Mutating a minibinder against a Bacteroidota methyltransferase

The target is Methyltransferase type 11 from Bacteroidota, possibly a single domain of it.

Target sequence: MRRTEQMPDDASKHYRIKPPFPHSRWYYLKKLKELVEWGRDNYILKNKGGEKVVLADYGCGTKPYISLFNQNEYQYLGIDLEWNPYADIIVGNDSKIQTESDSIDVIISTQVLEHVEDPDGYLSEAYRVLRPGGRILLTTHGYWMYHPDPTDYWRWTSAGLKKIVEKNGFKVIGFKGIIGRMAMGLQLFQDGLVFKFPKFLQPLVVAPLQILIWLFDKFQRQEVIDFDACTYIIIGEKNNGSNK

Starting binder: GGDFDDDDDDDSDDDDDIFVLAKLMVLLIRLALVLARAAKTGGDYDEEVEKLIRKLVAIVAKAFGITDPEEKEELVEEFKEIVEEFREFAKDNN

In silico complex, binder last:
């Protein structure tokens, strides 16, 4: 997971929750947060009778979205490598999650799949640890610049993402894209332009471009964005066991 | 004598996205410069900022076919929210 992110003491101030304007990714971070909220609000089933939803953040990094999940309703667990101080559950050297099968209610996975050397292994482990009827809420890139901090292997078409999630046993029950073609084109343009300016002048280039990105994306049709987006969320459900 | 004689809402440059994009970019840079000057000098530029925001909204509304006055005013308020974030940034980077 990326380690260049600032780690504030108050999780509600994390830059992925409250991105400062004019951060060069202000609009992207704003929309990604909204996408996580959309998945939470539409697809996470509440437990009956006082038990918290056991939620695991797979590839958790600094747990950037933990403040979106009320601690009275959720037990929020981080899954990551042994060296991550935020990890509650370790991924071992064999790439296996060190917890029991069928033990987790919900997995969230935010901007991790594109960095994973073996996507099938990653998804198959998510499937294994989810209880029957459990769900994964996964975000990953369709279009984005090569981002070598950390390594960066994959970009997914909407069809390709659905295919690999289904291949690994999930039923796709939800799908949504954010940031359509014009906005993504302007973001690419910004990234190619901004480094031609001295650092102290860069906000004068970034701020106008982030507003243009926002404006040109605001009026695009969602159905077009869902086919061809900067980032997708996909909701996969593990088949129900014998719970009749 | 106004300084704005060549952009009196005359969209004679045709309606393609490149000319709209350029107009918006120029005005957005002008807005950023006004906000940076306000932060540096401590001066009150609220009237200029309001005028620039409403000019931006007029161009956006024309370009995207927005005719509903309530939708236009909502866009003005969204712009004002972003401007407040930029004011905080500009103060912090004196």

Every structure and effect on binding described here is a computational prediction, not a measurement.

Trial 1. F64I/F79L replaces two aromatic binder residues: Phe64 in helix 3, which rests on the target's Phe216 and Phe219, and Phe79 in helix 4, which meets the target's Ile211, Trp214 and Leu215. The pair is expected to hurt binding badly. No reliable complex emerges. Both replacements are smaller and may leave hydrophobic surface uncovered, but this trial cannot show which matters. The starting design is kept.

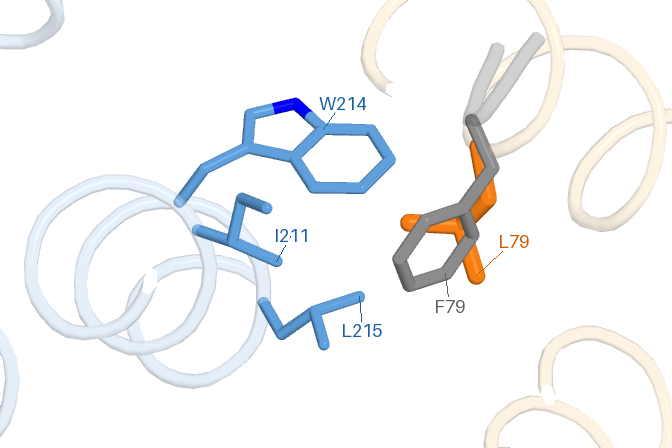
F79L beside the target's Ile211, Trp214 and Leu215, with the old side chain in gray, the new one in orange and target residues in blue. Throughout, dashed lines are the polar contacts of just the one model drawn; a bond that most other predictions lack is treated as absent in the text.

Trial 2. In L21Y/I82Y/F86W, binder Leu21 in helix 2 starts against the target's Leu186, Leu212 and Phe216. In helix 4, Ile82 touches target Phe21, Trp26, Ile211 and Trp214, and Phe86 touches target Phe21, Pro22 and Ala207. The variant is predicted to bind more weakly and is dropped. Tyr21 loses Leu212, Tyr82 trades Phe21 and Ile211 for Lys30, and Trp86 trades Pro22 for Pro208 and Ile211. Binder Ile29 and Leu33 also lose their contacts, suggesting that the larger rings prop the surfaces apart.

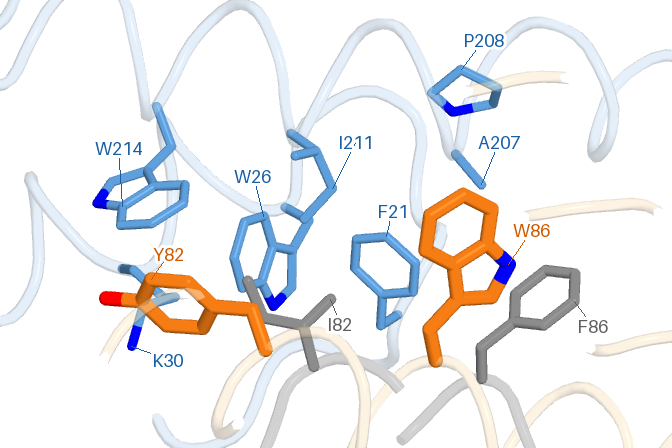
I82Y and F86W among the target's Phe21, Trp26, Lys30, Ala207, Pro208, Ile211 and Trp214.

Trial 3. D17G/I29L/F86V changes binder loop residue Asp17, which has no lasting target contact, Ile29 in helix 2, which lies on target Pro208, and Phe86, on target Phe21, Pro22 and Ala207. Much weaker binding is predicted, so the start stands. Gly17 remains out of contact, Leu29 only grazes Leu204 and Pro208, and Val86 keeps just Phe21. Binder Leu24, Phe64 and Leu75 gain contacts while Leu21, Leu33 and Ile82 lose some. Valine may be too short for the space the ring filled.

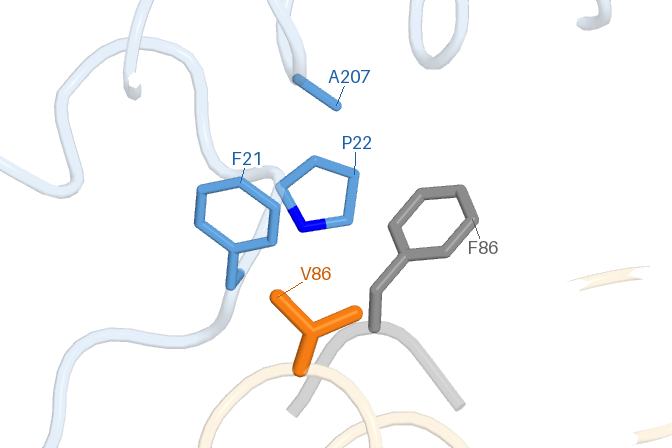
F86V with the target's Phe21, Pro22 and Ala207.

Trial 4. V60T/I66V/K91D alters binder Val60 in helix 3, next to target Leu215 and Phe219, loop residue Ile66, also on Phe219, and Lys91, which has no regular partner on the target. Predicted binding is essentially unchanged, and the mutations are not kept. Thr60 gives up Leu215, but both it and Val66 still reach Phe219, while Asp91 stays clear. Retaining a branched shape probably preserves enough packing.

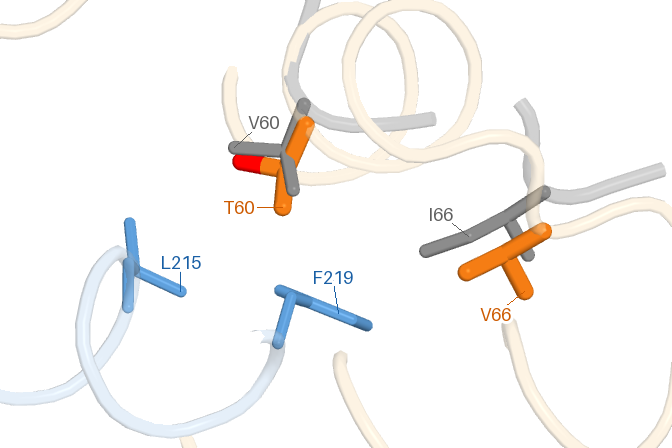
V60T and I66V near the target's Leu215 and Phe219.

Trial 5. L21H/L24F/I29L falls entirely in binder helix 2, where Leu21 contacts target Leu186, Leu212 and Phe216, Leu24 contacts Leu212, and Ile29 contacts Pro208. The set is expected to hurt severely and is discarded. The binder cannot be placed with confidence. Polar histidine may suit this oily patch poorly, and phenylalanine may crowd it.

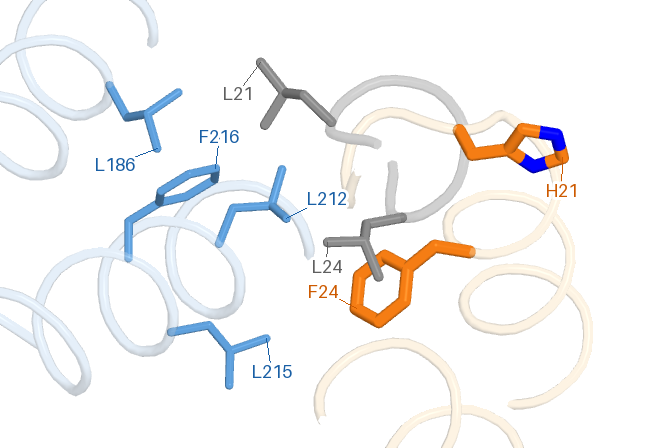
L21H and L24F beside the target's Leu186, Leu212, Leu215 and Phe216.

Trial 6. L28E/F64I/E85H mutates binder Leu28, which sits in helix 2 against target Pro208, Ile211 and Leu212, along with Phe64, on target Phe216 and Phe219, and Glu85 in helix 4, on target Phe21. This variant is predicted to bind far more weakly and is set aside. Its placement is uncertain. Burying a carboxylate among nonpolar side chains is usually costly, though F64I, shared with trial 1, could also be responsible.

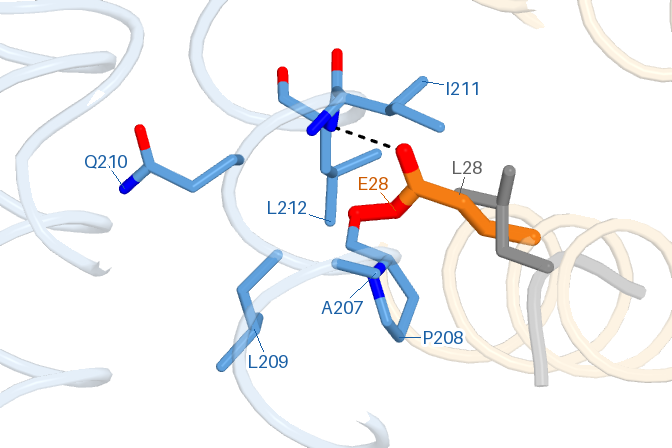
L28E alongside target residues Ala207 through Leu212.

Trial 7. Before L33V/F79Y/F89T, binder Leu33 in helix 2 touches target Leu204, Phe79 touches target Ile211, Trp214 and Leu215, and Phe89 in helix 4 covers target Pro22 and Pro203. The mutations are expected to hurt greatly, and none is retained. No dependable binding mode is found. Shortening positions 33 and 89 may loosen one end of the interface, while tyrosine brings a hydroxyl into hydrophobic surroundings.

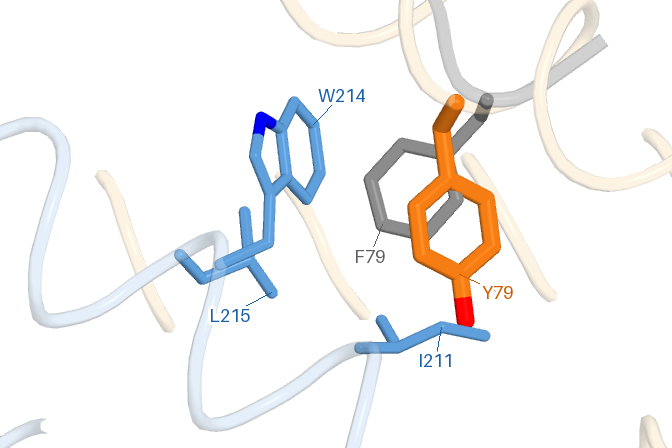
F79Y with the target's Ile211, Trp214 and Leu215.

Trial 8. I66S/F79K swaps out binder Ile66, a neighbor of target Phe219, and Phe79, a neighbor of target Ile211, Trp214 and Leu215. The prediction is for much weaker binding, leaving the start as the best design so far. There is no trustworthy complex to inspect. Both sites exchange a nonpolar side chain for a polar or charged one, which likely makes them harder to bury.

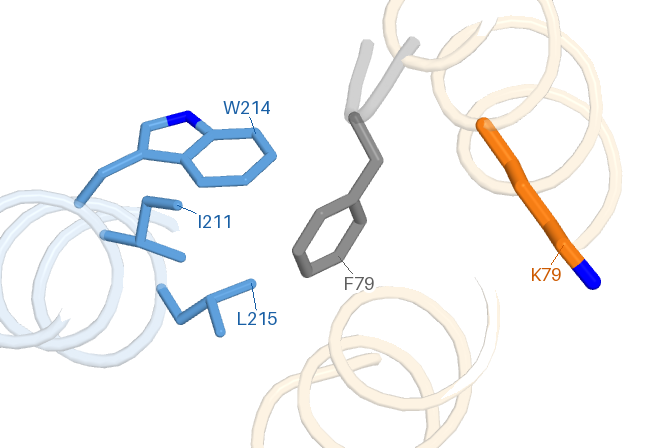
F79K, laid onto the earlier design's pose, near the target's Ile211, Trp214 and Leu215.

Trial 9. L28F/E78D involves binder Leu28, against target Pro208, Ile211 and Leu212, and Glu78 in helix 4, which leans on target Trp214 and forms a salt bridge with target Lys218. Together they are expected to hurt considerably and are dropped. The model settles on no convincing arrangement. A rigid ring may not fit the space leucine occupies, but its effect is not separated from that of the shorter acid.

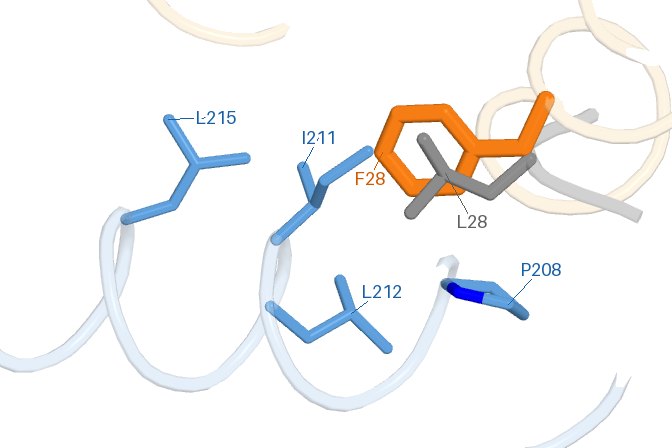
L28F among the target's Pro208, Ile211, Leu212 and Leu215.

Trial 10. L21M/F79L replaces binder Leu21, on target Leu186, Leu212 and Phe216, and Phe79, on target Ile211, Trp214 and Leu215. The variant is predicted to bind more tightly and becomes the best design so far. Met21 keeps the same partners, Leu79 touches only Trp214, and binder Met25 loses Leu212. The contacts do not explain the gain, although flexible methionine may fit its patch better. Since F79L is tolerated here, F64I becomes the likelier cause of the loss in trial 1.

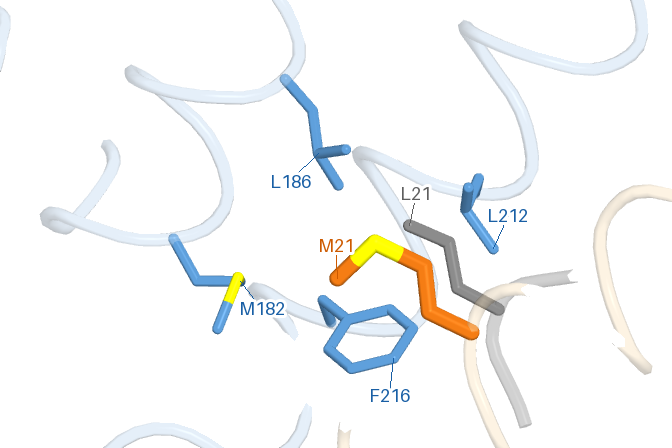
L21M beside the target's Met182, Leu186, Leu212 and Phe216.

Trial 11. On this new background, L33H/F64L/F86V changes binder Leu33, at target Leu204, Phe64, at target Phe216 and Phe219, and Phe86, at target Phe21, Pro22 and Ala207. Far weaker binding is predicted, and the variant is abandoned. Its position on the target is unresolved. Removing aromatic rings from both ends of the interface while making position 33 polar probably sacrifices too much hydrophobic packing.

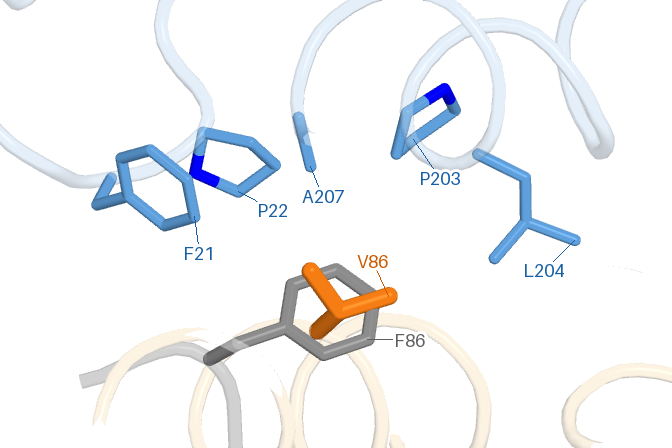
F86V near the target's Phe21, Pro22, Pro203, Leu204 and Ala207.

Trial 12. M21S/E78S puts serine in place of binder Met21, which contacts target Leu186, Leu212 and Phe216, and Glu78, which contacts target Trp214 and Lys218. This is expected to hurt sharply and is not carried forward. Ser21 has no sustained contact, and Ser78 keeps Trp214 without the salt bridge. The binder shifts, with its Met25 and Ile29 leaving target Pro208. A plausible reading is that position 21 needs a longer nonpolar side chain to hold helix 2 in place.

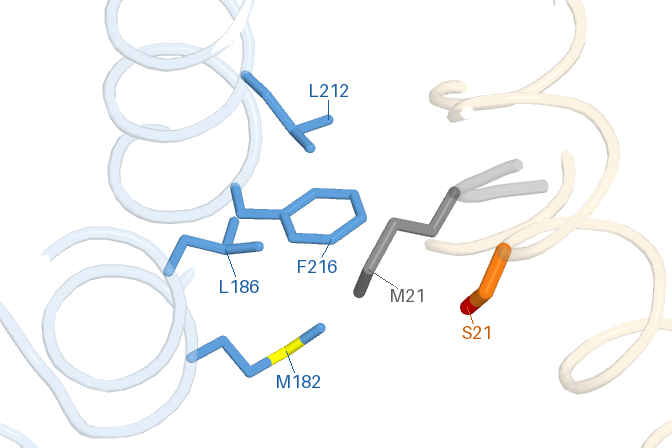
M21S with the target's Met182, Leu186, Leu212 and Phe216.

Trial 13. D6I/E73K mutates binder Asp6, in a loop, and Glu73, in helix 4, neither of which consistently touches the target. The variant is predicted to bind about as tightly as the best design so far, which is retained. Ile6 and Lys73 also stay out of the interface, which is probably why even a charge reversal makes little difference.

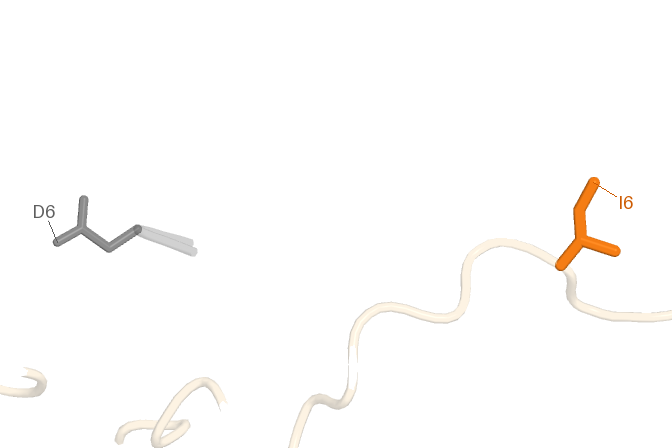
D6I, with the old binder laid onto the new pose and no target residue close enough to draw.

Trial 14. A36F/E78R/E85K acts on binder Ala36 in helix 2, which just brushes target Leu204, Glu78, paired with target Lys218 beside Trp214, and Glu85, on target Phe21. The combination is expected to hurt a great deal and is discarded. No credible complex results. Arginine could repel Lys218 and phenylalanine could collide near Leu204, but neither is tested alone.

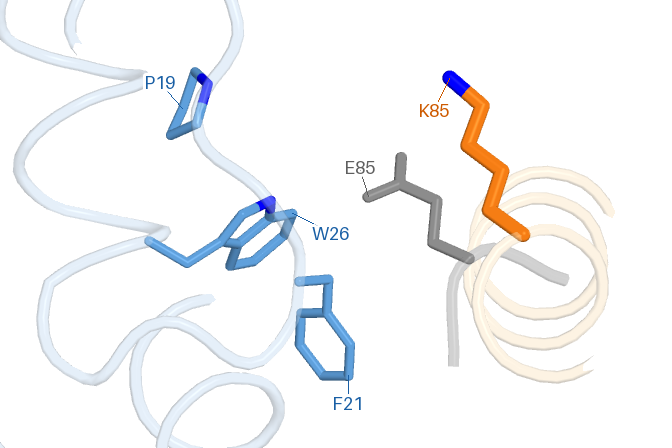
E85K, laid onto the earlier design's pose, near the target's Pro19, Phe21 and Trp26.

Trial 15. I82P/E85Q/F86M is confined to binder helix 4. There Ile82 meets target Phe21, Trp26, Ile211 and Trp214, Glu85 meets Phe21, and Phe86 meets Phe21, Pro22 and Ala207. Binding is predicted to be much weaker, so the set is dropped. Pro82 keeps only Trp26 and Ile211, Gln85 stays on Phe21, and Met86 exchanges Pro22 for Ile211. Binder Ile29 comes off target Pro208. Proline lacks a backbone amide hydrogen and may distort the helix as well as underfill the site.

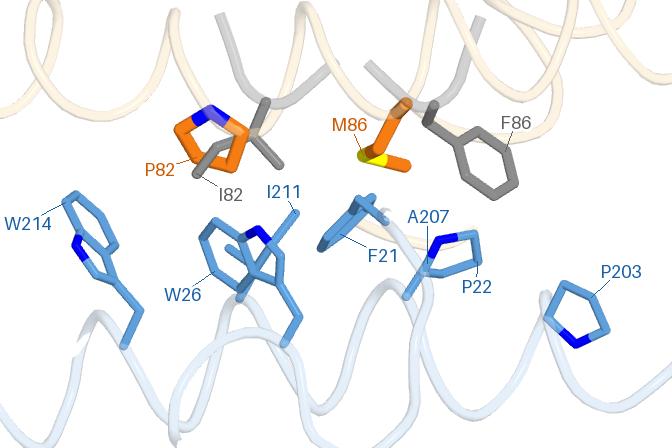
I82P and F86M among the target's Phe21, Pro22, Trp26, Pro203, Ala207, Ile211 and Trp214.

Trial 16. L28M/L79R replaces binder Leu28, on target Pro208, Ile211 and Leu212, and Leu79, on target Trp214. These mutations are expected to hurt heavily and are not kept. The binder's placement is again unreliable. As with lysine in trial 8, a charge at position 79 may be hard to accommodate, though position 28 could also depend on leucine's shape.

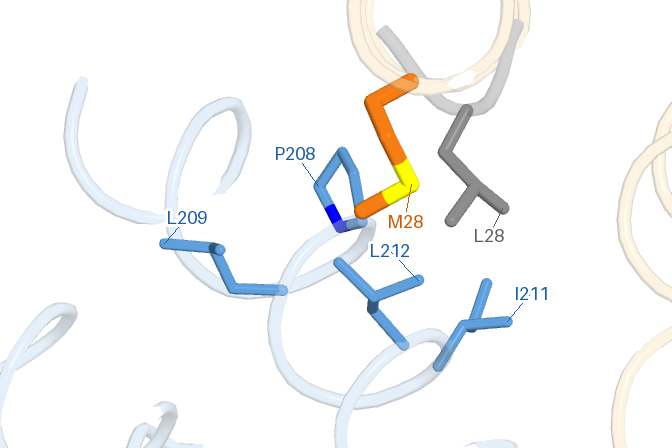
L28M beside the target's Pro208, Leu209, Ile211 and Leu212.

Trial 17. I29A/F64Y/I82A changes binder Ile29, at target Pro208, Phe64, at target Phe216 and Phe219, and Ile82, amid target Phe21, Trp26, Ile211 and Trp214. The variant is predicted to bind far more weakly and is set aside. It yields no well-defined complex. The alanines probably leave gaps, and the tyrosine hydroxyl may lack a polar partner.

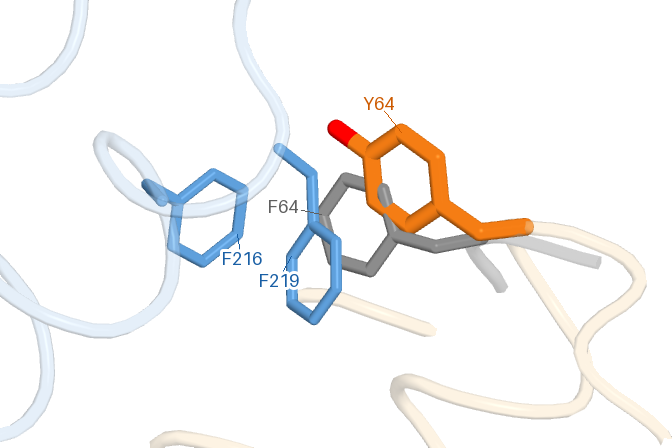
F64Y, laid onto the earlier design's pose, with the target's Phe216 and Phe219.

Trial 18. A36V/I66V/E78D alters binder Ala36, in faint contact with target Leu204, Ile66, on target Phe219, and Glu78, which touches target Trp214 and pairs with Lys218. The set is expected to help and is carried forward. Val36 still only skims Leu204, Val66 keeps Phe219, and Asp78 keeps Trp214 but loses the salt bridge. These contacts offer no clear reason for the gain. They do suggest that the salt bridge is dispensable, making L28F the stronger suspect in trial 9.

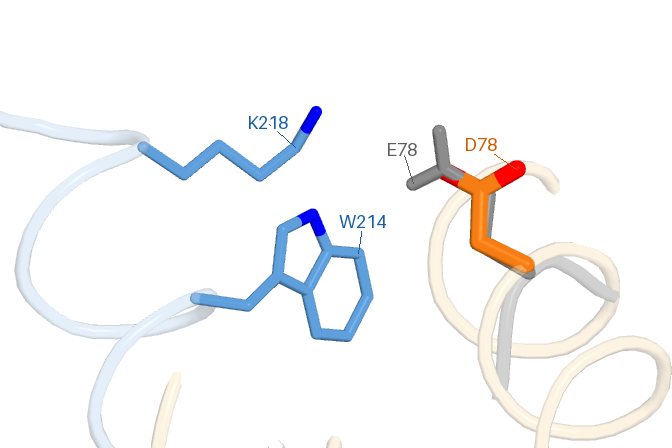
E78D beside the target's Trp214 and Lys218.

The best design overall comes from trial 18 and carries L21M/A36V/I66V/E78D/F79L. Its interface is modelled with confidence, and it is predicted to bind more tightly than the start.

Final binder: GGDFDDDDDDDSDDDDDIFVMAKLMVLLIRLALVLVRAAKTGGDYDEEVEKLIRKLVAIVAKAFGVTDPEEKEELVEDLKEIVEEFREFAKDNN

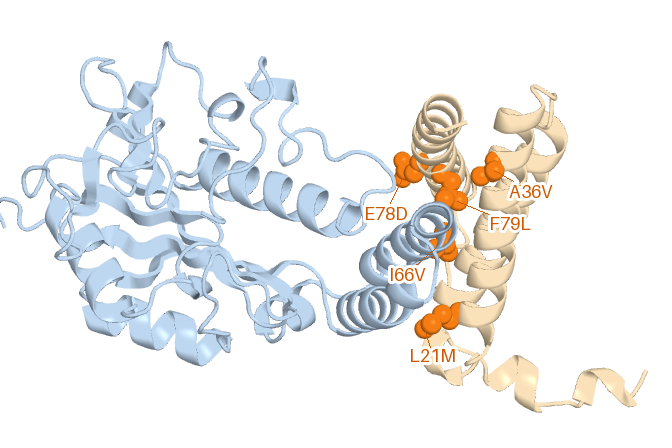
The whole final complex, with the target in pale blue, the binder in pale orange and side chains that differ from the start as orange spheres.

The predictions favor a closely fitted hydrophobic face over the target's helical stretch from Pro203 to Phe219, extending to its Phe21, Pro22, Trp26 and Leu186. Because mutations always came in groups, preferences at single positions are inferences.

In binder helix 2, they favor flexible, nonpolar Met21 against target Leu186, Leu212 and Phe216, and Leu28 against Pro208, Ile211 and Leu212. Binder Leu24, Met25, Ile29 and Leu33 complete this surface. Near target Phe216 and Phe219, they favor the phenyl ring of binder Phe64, with compact branched residues at positions 60 and 66.

In binder helix 4, they favor nonpolar Leu79 at target Trp214, Ile82 among the target's aromatic rings and Ile211, and Phe86 and Phe89 over the region around target Pro22. Glu85 stays beside target Phe21, and aspartate serves at position 78 without a salt bridge.

The predictions disfavor charged or polar groups at binder positions 21, 28 and 79, added bulk at 28 or 82, and proline within helix 4. Every variant that replaced Leu28, Phe64, Ile82 or Phe86 is predicted to bind more weakly, whereas those with changes kept modest and nonpolar at 21, 36, 66 and 79 include both predicted gains.